Editing a nanobody against an archaeal molybdopterin converting factor

A phenylalanine near the glycine-rich tail of an archaeal molybdopterin converting factor marks this binding site. It belongs to a hydrophobic patch bordered by positively charged side chains. The binder is a nanobody of 120 residues.

Target sequence: MVRVKFFATLRSIAGKREVEIKGVKTVGELLEKLYAEFGEEFKNEIEERRMILVNGKNIDHLNGLDTELSDGDIVSIFPPAGGG

Starting binder: QLQLVESGGGLVQAGGSMRLSCAASGTDLPKFMGWHRQAPGKQRELVARILEDSTDYDDSVKGRFTISRDNTKNTVYLQMNSLKVEDTAVYYCAAHVFDDDGELGDNEYWGQGTQVTVSS

Predicted complex (target, then binder):
Amino acid sequence: MVRVKFFATLRSIAGKREVEIKGVKTVGELLEKLYAEFGEEFKNEIEERRMILVNGKNIDHLNGLDTELSDGDIVSIFPPAGGG
Amino acid sequence: QLQLVESGGGLVQAGGSMRLSCAASGTDLPKFMGWHRQAPGKQRELVARILEDSTDYDDSVKGRFTISRDNTKNTVYLQMNSLKVEDTAVYYCAAHVFDDDGELGDNEYWGQGTQVTVSS
């Protein structure tokens, strides 16, 4: 089980600050589940660009969307800079 | 406790350059820092952010603005080049801090802001 924390506009779009997600092995799989749960507005906000941290580390310094996730991991998601 | 103080703002001609500074005190410079701006009559917007050595920029400033950090001076910078009148705003430094559990905290810490005015 992974805890996902939302920041900035994602809190309003998702309607909550945090959610728990089961059954994901990578950040990419996690994003697909989040898109399915929170819909097109959520997907459009971050699909092309975002900042994602796994346990406080930017996934750009890990394996990007292929970064593996384990039970108890905390994933923080920020929408891109600006209004876009 | 963390305090952030911006400096370096002022009046500059369009096409010019300016560097803003944000000095941190009370703690070491946080790893997750950002610059926001608020133009008259508009909502505050994130302009640039840095986490360790990863950066992200609003499309309107990409290629013109550079965020950087100097841990030895406990300071984050915003270098602004090719300034435009639409860059006129109050610029704010902000930080996210990790809590005791190693989670990124929910709240941002903010400076008081520094005015940047770009004249034609």

Every structure and binding effect here is computed, not measured. Numbering runs sequentially along each chain rather than by an antibody scheme, and both chains have an Arg49. Edited residues always belong to the binder, and each variant is made from and compared with the parent sequence, the best design so far.

Q: How does a variant with Arg49→Leu, Asp56→Val and Leu104→Ala fare? In CDR2, binder Arg49 touches target Met51 and hydrogen-bonds to the Pro79 backbone, while Asp56 forms a salt bridge with target Arg49 and bonds to the Ala81 backbone. In CDR3, Leu104 rests on target Phe7 and Phe78.

A: It is predicted to fare worse, and no reliable complex emerges. Lost polar bonds or reduced packing could each be responsible.

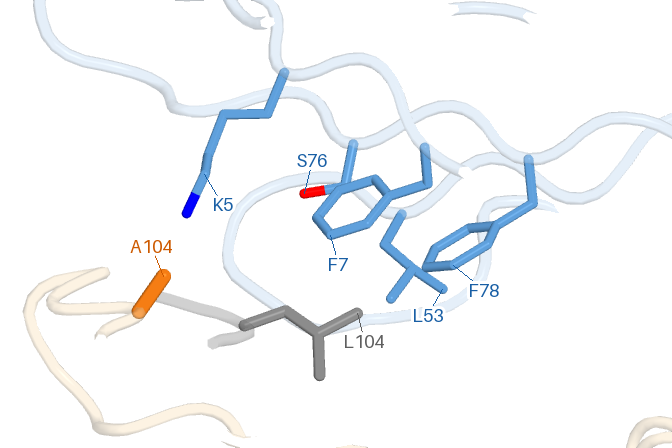
Leu104→Ala overlaid on the parent's pose, with the old side chain gray, the new one orange, and target residues including Phe7 and Phe78 blue. Dashes in these pictures mark polar contacts in a single prediction; the text follows the consensus of the predictions, so the two can differ.

Q: Imagine Asp53→Asn with Ser54→Gln in CDR2. Both original residues hydrogen-bond to target His61, and Ser54 also to target Asn58. How would affinity compare?

A: Predicted affinity is roughly unchanged, so the parent sequence stays. Gln54 keeps both bonds and adds packing, but Asn53 has no lasting contact, and binder Leu46 loses its backbone bond to target Gly82. Gains and losses may cancel.

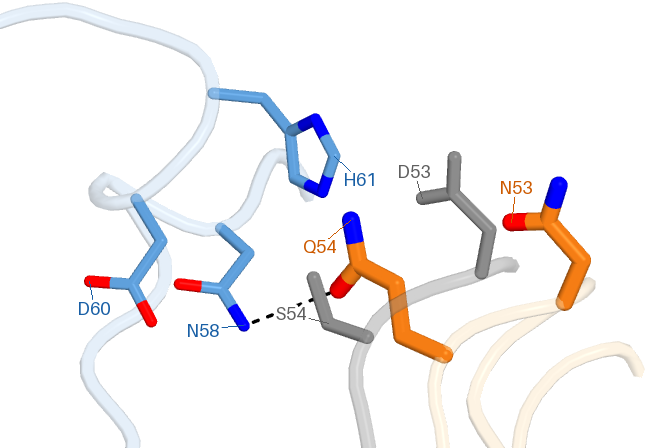
Ser54→Gln and Asp53→Asn beside target Asn58, Asp60 and His61.

Q: Does Asp56→Thr with Glu103→Met help or hurt? Asp56 pairs with target Arg49, and Glu103 in CDR3 pairs with target Arg3 and Lys5 while touching Ile74.

A: It hurts predicted binding, and the binder's placement becomes uncertain. Both edits remove a negative charge facing positive target residues, a plausible cause.

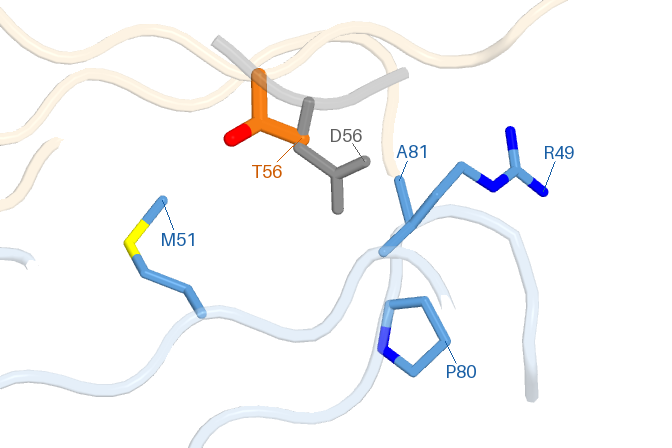
Asp56→Thr near target Arg49, Met51 and Ala81.

Q: Would the binder hold more firmly with Arg49→Glu, Asp56→Ser and Asp58→Tyr? These CDR2 residues hydrogen-bond to the target backbone at Pro79, Ala81 and Gly82, respectively.

A: No, it is expected to hold less firmly. No dependable pose is found, perhaps because the edits disturb a whole row of bonds along the target's tail.

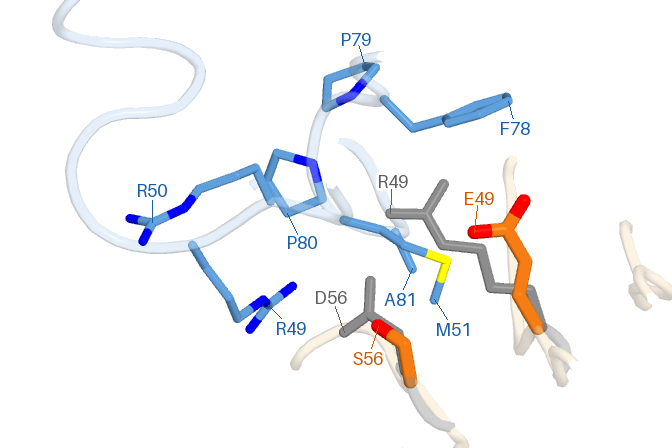
Arg49→Glu and Asp56→Ser overlaid on the parent's pose, near target Arg49, Pro79 and Ala81.

Q: What happens to affinity with Asp56→Lys and Asp58→Leu? Asp56 pairs with target Arg49, and Asp58 lies against target Ala81 and Gly82.

A: Computed affinity falls, and the new contacts are unclear. Lysine would put a positive charge beside target Arg49, and leucine cannot replace a side-chain hydrogen bond, so either may contribute.

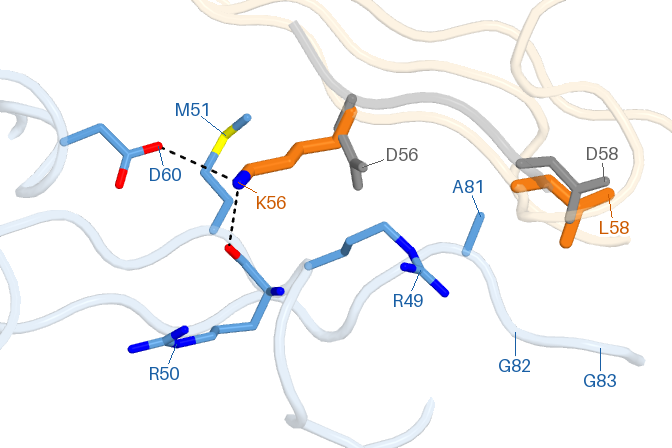
Asp56→Lys and Asp58→Leu near target Arg49, Ala81 and Gly82.

Q: How does Leu104→Val fare alone? The leucine contacts target Phe7 and Phe78, and its backbone bonds to target Lys5.

A: It fares better in the prediction and is carried forward. Valine keeps those contacts and also meets target Leu53. Its compact, branched shape may sit more neatly on the hydrophobic strands.

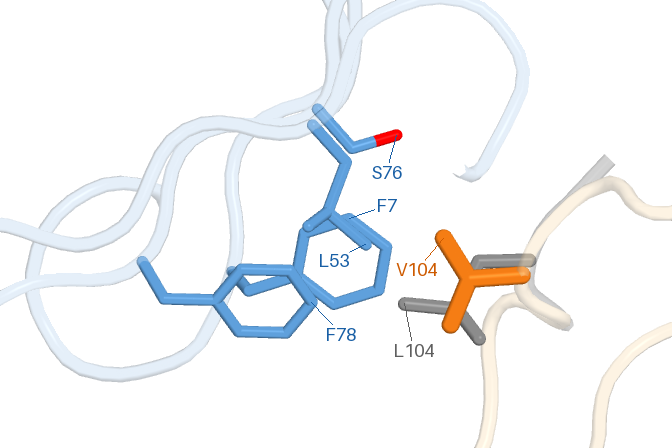
Leu104→Val among target Phe7, Leu53, Ser76 and Phe78.

Q: Suppose the parent sequence takes Ser54→Leu and Asp106→Tyr. Ser54 now only grazes target Asn58 and His61, while Asp106 in CDR3 forms a salt bridge with target Lys5. How would affinity compare?

A: Modelled affinity is much lower, with no trustworthy complex. Losing the salt bridge is a likely cost, although the two edits are not tested separately.

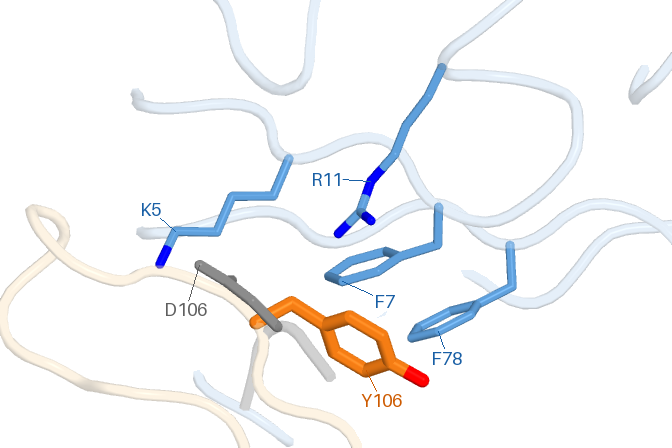
Asp106→Tyr near target Lys5, Phe7 and Arg11.

Q: Do Lys31→Leu, Phe32→Leu and His96→Tyr help or hurt? In CDR1, Lys31 brushes target Gly56 and Phe32 lies on target Met51 and Phe78. His96 in CDR3 contacts target Phe7 and Phe78.

A: Together they hurt predicted binding badly and leave the pose unresolved. Reshaping two neighbours of target Phe78 at once may spoil the fit, but no single edit can be blamed.

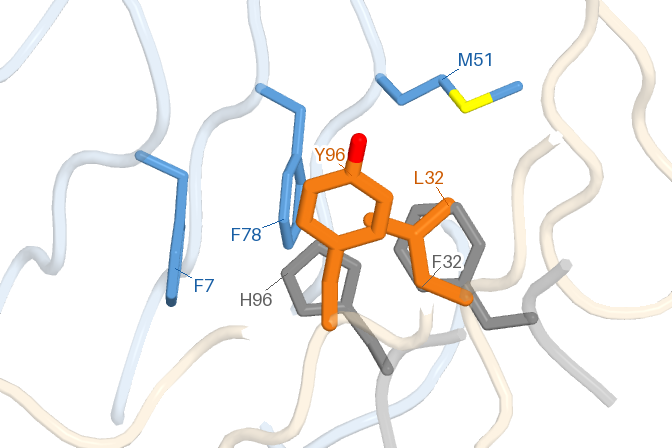
Phe32→Leu and His96→Tyr beside target Phe7, Met51 and Phe78.

Q: Would Asp56→Tyr alone give a firmer hold? The aspartate links target Arg49 and the Ala81 backbone.

A: No, the predicted hold is far weaker, and the binder has no convincing placement. This variant isolates position 56, suggesting that a bulky neutral ring cannot stand in for a small acid there.

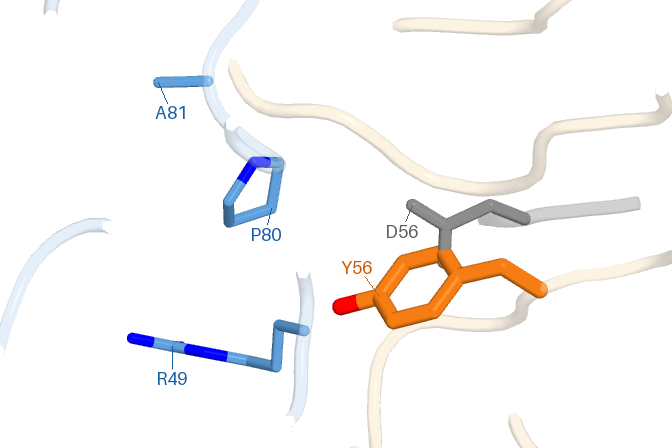
Asp56→Tyr beside target Arg49, Pro80 and Ala81.

Q: What happens to affinity with Phe32→Arg, Leu51→Thr and Tyr57→Ala? Phe32 touches target Met51 and Phe78. In CDR2, Leu51 touches target Met51, Leu53 and Asn58, and the Tyr57 backbone bonds to target Arg49.

A: Predicted affinity falls steeply, without a reliable pose. Charged or polar groups probably suit the hydrophobic patch poorly, and losing the tyrosine ring may add to the cost.

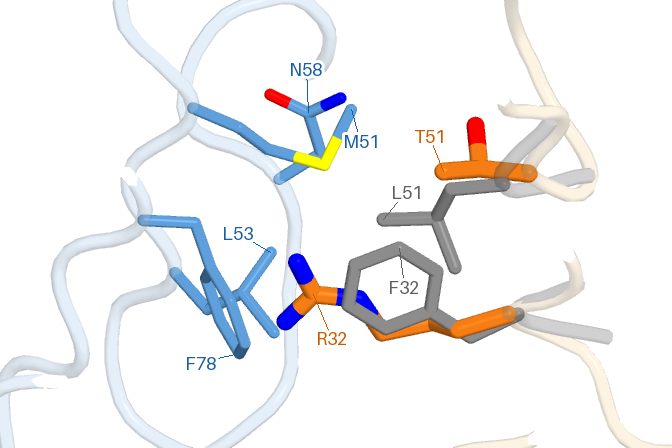
Phe32→Arg and Leu51→Thr overlaid on the parent's pose, near target Met51, Leu53 and Phe78.

Q: How does Arg49→Trp fare? This binder arginine lies against target Met51 and Pro80 and bonds to the Pro79 backbone.

A: It is predicted to fare far worse, and its contacts cannot be assigned. A rigid indole probably cannot copy the way slender, flexible arginine reaches a backbone carbonyl.

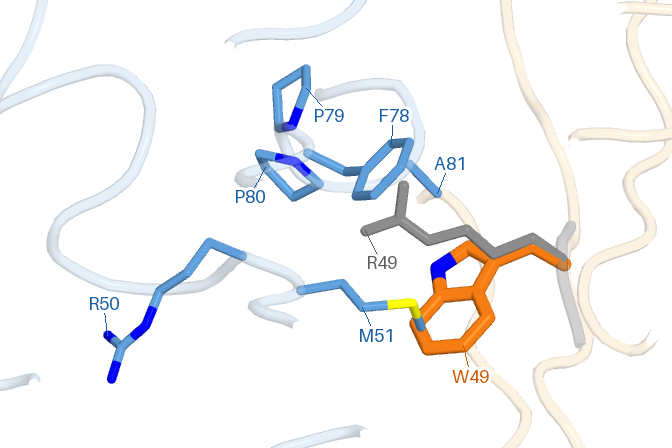
Arg49→Trp overlaid on the parent's pose, near target Met51, Pro79 and Pro80.

Q: Imagine Pro30→Arg in CDR1 with His96→Tyr and Asp101→Arg in CDR3. Of the old residues, only His96 steadily touches the target, at Phe7 and Phe78. How would affinity compare?

A: Predicted affinity is much higher, and all three edits enter the parent sequence. Arg30 gains a hydrogen bond to the target Gly56 backbone, Tyr96 lies against both phenylalanines, and Arg101 has no stable contact. The new bond and larger ring may both help, but their shares are unknown. Tyr96 also appears in an earlier losing variant, so its companion edits seem to matter.

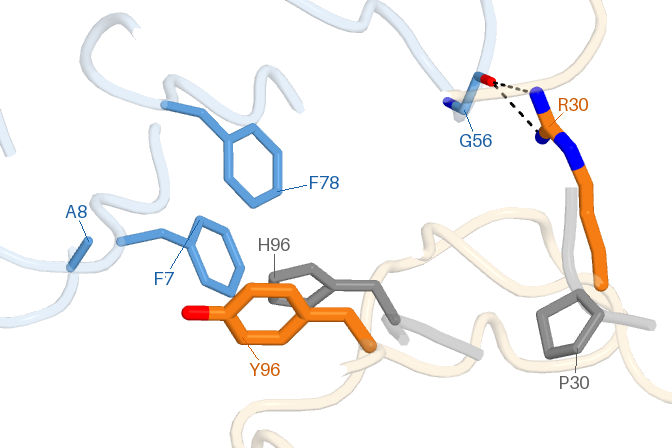
His96→Tyr and Pro30→Arg with target Phe7, Gly56 and Phe78.

Q: Does Asp53→Asn with Asp106→Phe help or hurt? Asp53 bonds to target His61. Asp106 pairs with target Lys5, and its backbone bonds to target Arg11.

A: It greatly hurts computed binding, leaving no dependable complex. Since Asn53 is tolerated earlier alongside Gln54, suspicion falls on again replacing the acid at 106 with a ring.

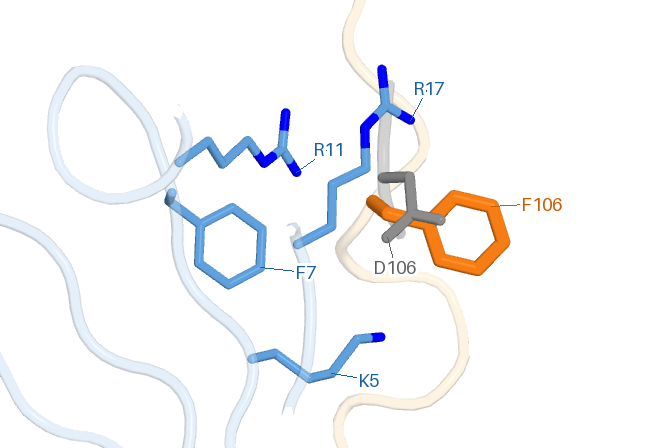
Asp106→Phe near target Lys5, Arg11 and Arg17.

Q: Would Arg30→Gly, Asp56→Glu and Tyr96→Asn tighten the hold? Arg30 bonds to target Gly56, Asp56 to target Arg49 and Ala81, and Tyr96 covers target Phe7 and Phe78.

A: No, the modelled hold is much looser. Glu56 keeps the aspartate's bonds, but Gly30 loses contact and Asn96 scarcely reaches the rings, which probably explains much of the drop. Binder Ser54 also loses its bond to target Asn58, and binder Asp59 its salt bridge to target Arg49.

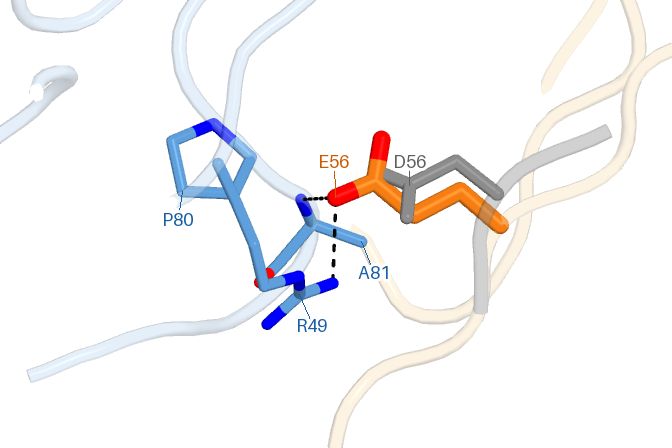
Asp56→Glu beside target Arg49, Pro80 and Ala81.

Q: What happens to affinity with Phe98→Leu and Asn107→Glu in CDR3? Phe98 rests on target Leu53, while Asn107 has no regular target partner.

A: Predicted affinity rises, and both edits are kept. Leu98 only skims target Gly56 and Glu107 makes no lasting contact, though binder Val104 now reaches target Ser76. These contacts do not clearly explain the gain.

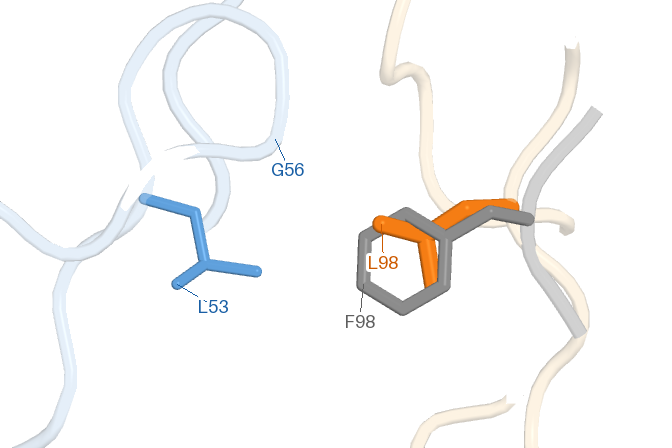
Phe98→Leu near target Leu53 and Gly56.

Q: How does Phe32→Leu with Glu103→Asp fare? Phe32 contacts target Met51 and Phe78, and Glu103 pairs with target Arg3 and Lys5.

A: It fares about equally in the prediction and is not adopted. Leu32 touches the same residues and Asp103 keeps both salt bridges, so preserving hydrophobicity and charge may be enough. Binder Arg49 regains target Met51, while Val104 loses target Ser76.

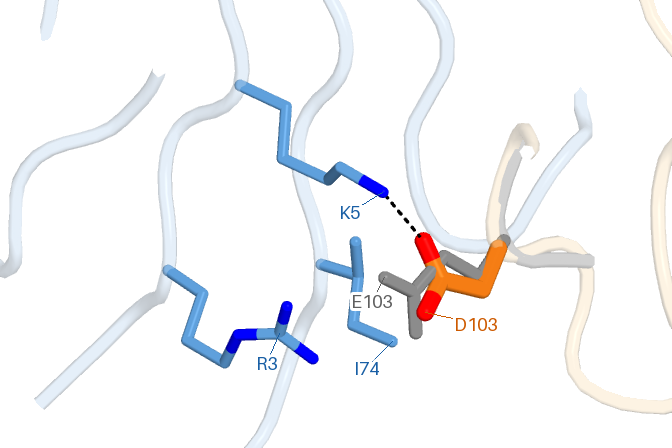
Glu103→Asp beside target Arg3, Lys5 and Ile74.

Q: Picture Ser54→Gln with Asp58→Leu. Ser54 bonds to target Asn58, and Asp58 lies against target Gly82. How would affinity compare?

A: Expected affinity is lower. Gln54 bonds to target Asn58 and His61, but Leu58 hardly meets the tail, and Val104 loses target Ser76. Given the earlier tolerance of Gln54, Leu58 is the likelier cause.

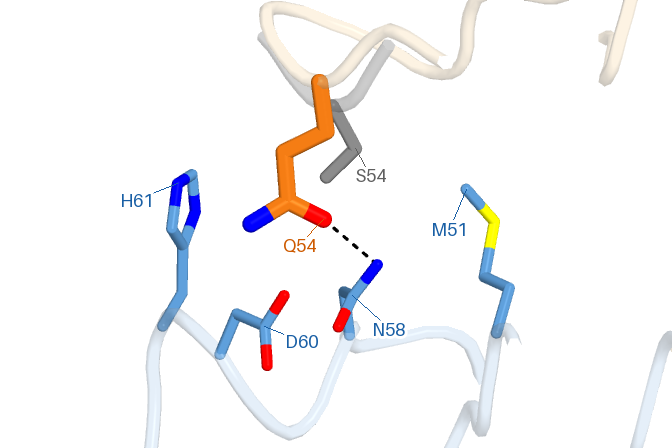
Ser54→Gln near target Asn58, Asp60 and His61.

Q: Does Tyr57→Gln help or hurt? The tyrosine bonds to target Arg49 through its backbone.

A: It hurts predicted binding severely. That bond disappears, Gln57 makes only glancing contact with target Arg49 and Ala81, and Val104 loses target Ser76. The ring may brace CDR2 so that its backbone faces the target.

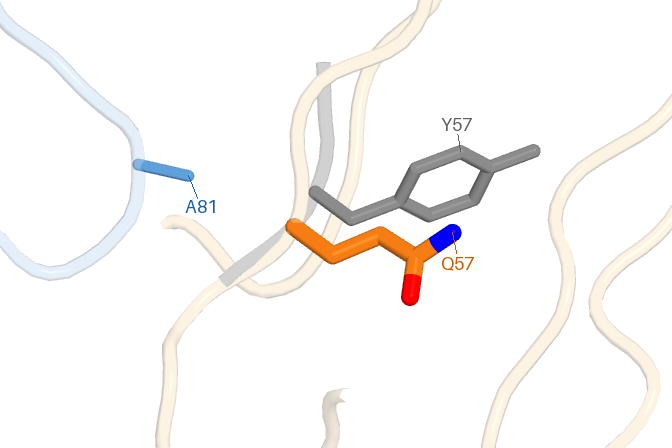
Tyr57→Gln near target Ala81.

The best design overall carries Pro30→Arg, His96→Tyr, Phe98→Leu, Asp101→Arg, Leu104→Val and Asn107→Glu. It is predicted to bind far better than the starting binder, with a confidently modelled interface.

Final binder: QLQLVESGGGLVQAGGSMRLSCAASGTDLRKFMGWHRQAPGKQRELVARILEDSTDYDDSVKGRFTISRDNTKNTVYLQMNSLKVEDTAVYYCAAYVLDDRGEVGDEEYWGQGTQVTVSS

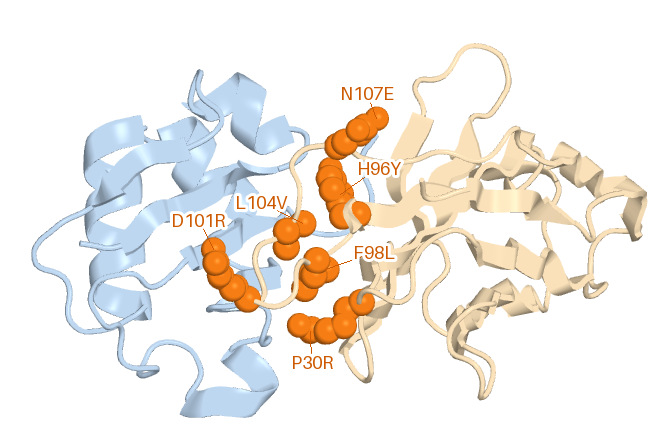
The whole final complex, with the target pale blue, the binder pale orange and the changed side chains as orange spheres.

Against this target, the predictions favor close hydrophobic packing surrounded by acids. The patch around target Phe7, Met51 and Phe78 suits valine at binder position 104, tyrosine at 96, and phenylalanine or perhaps leucine at 32. Binder Leu51 covers target Leu53. At the rim, binder Asp56 meets target Arg49, an acid at 103 meets target Arg3 and Lys5, and Asp106 meets target Lys5 and Arg11.

They also favor binder arginines at 49 and probably 30, which reach the target backbone, along with keeping Tyr57 and probably Asp58. They argue against removing the rim's acids, placing large rings at 49, 56 or 106, and putting small polar or charged side chains on the hydrophobic patch. The evidence is most direct at 49, 56, 57 and 104, where edits are tested alone.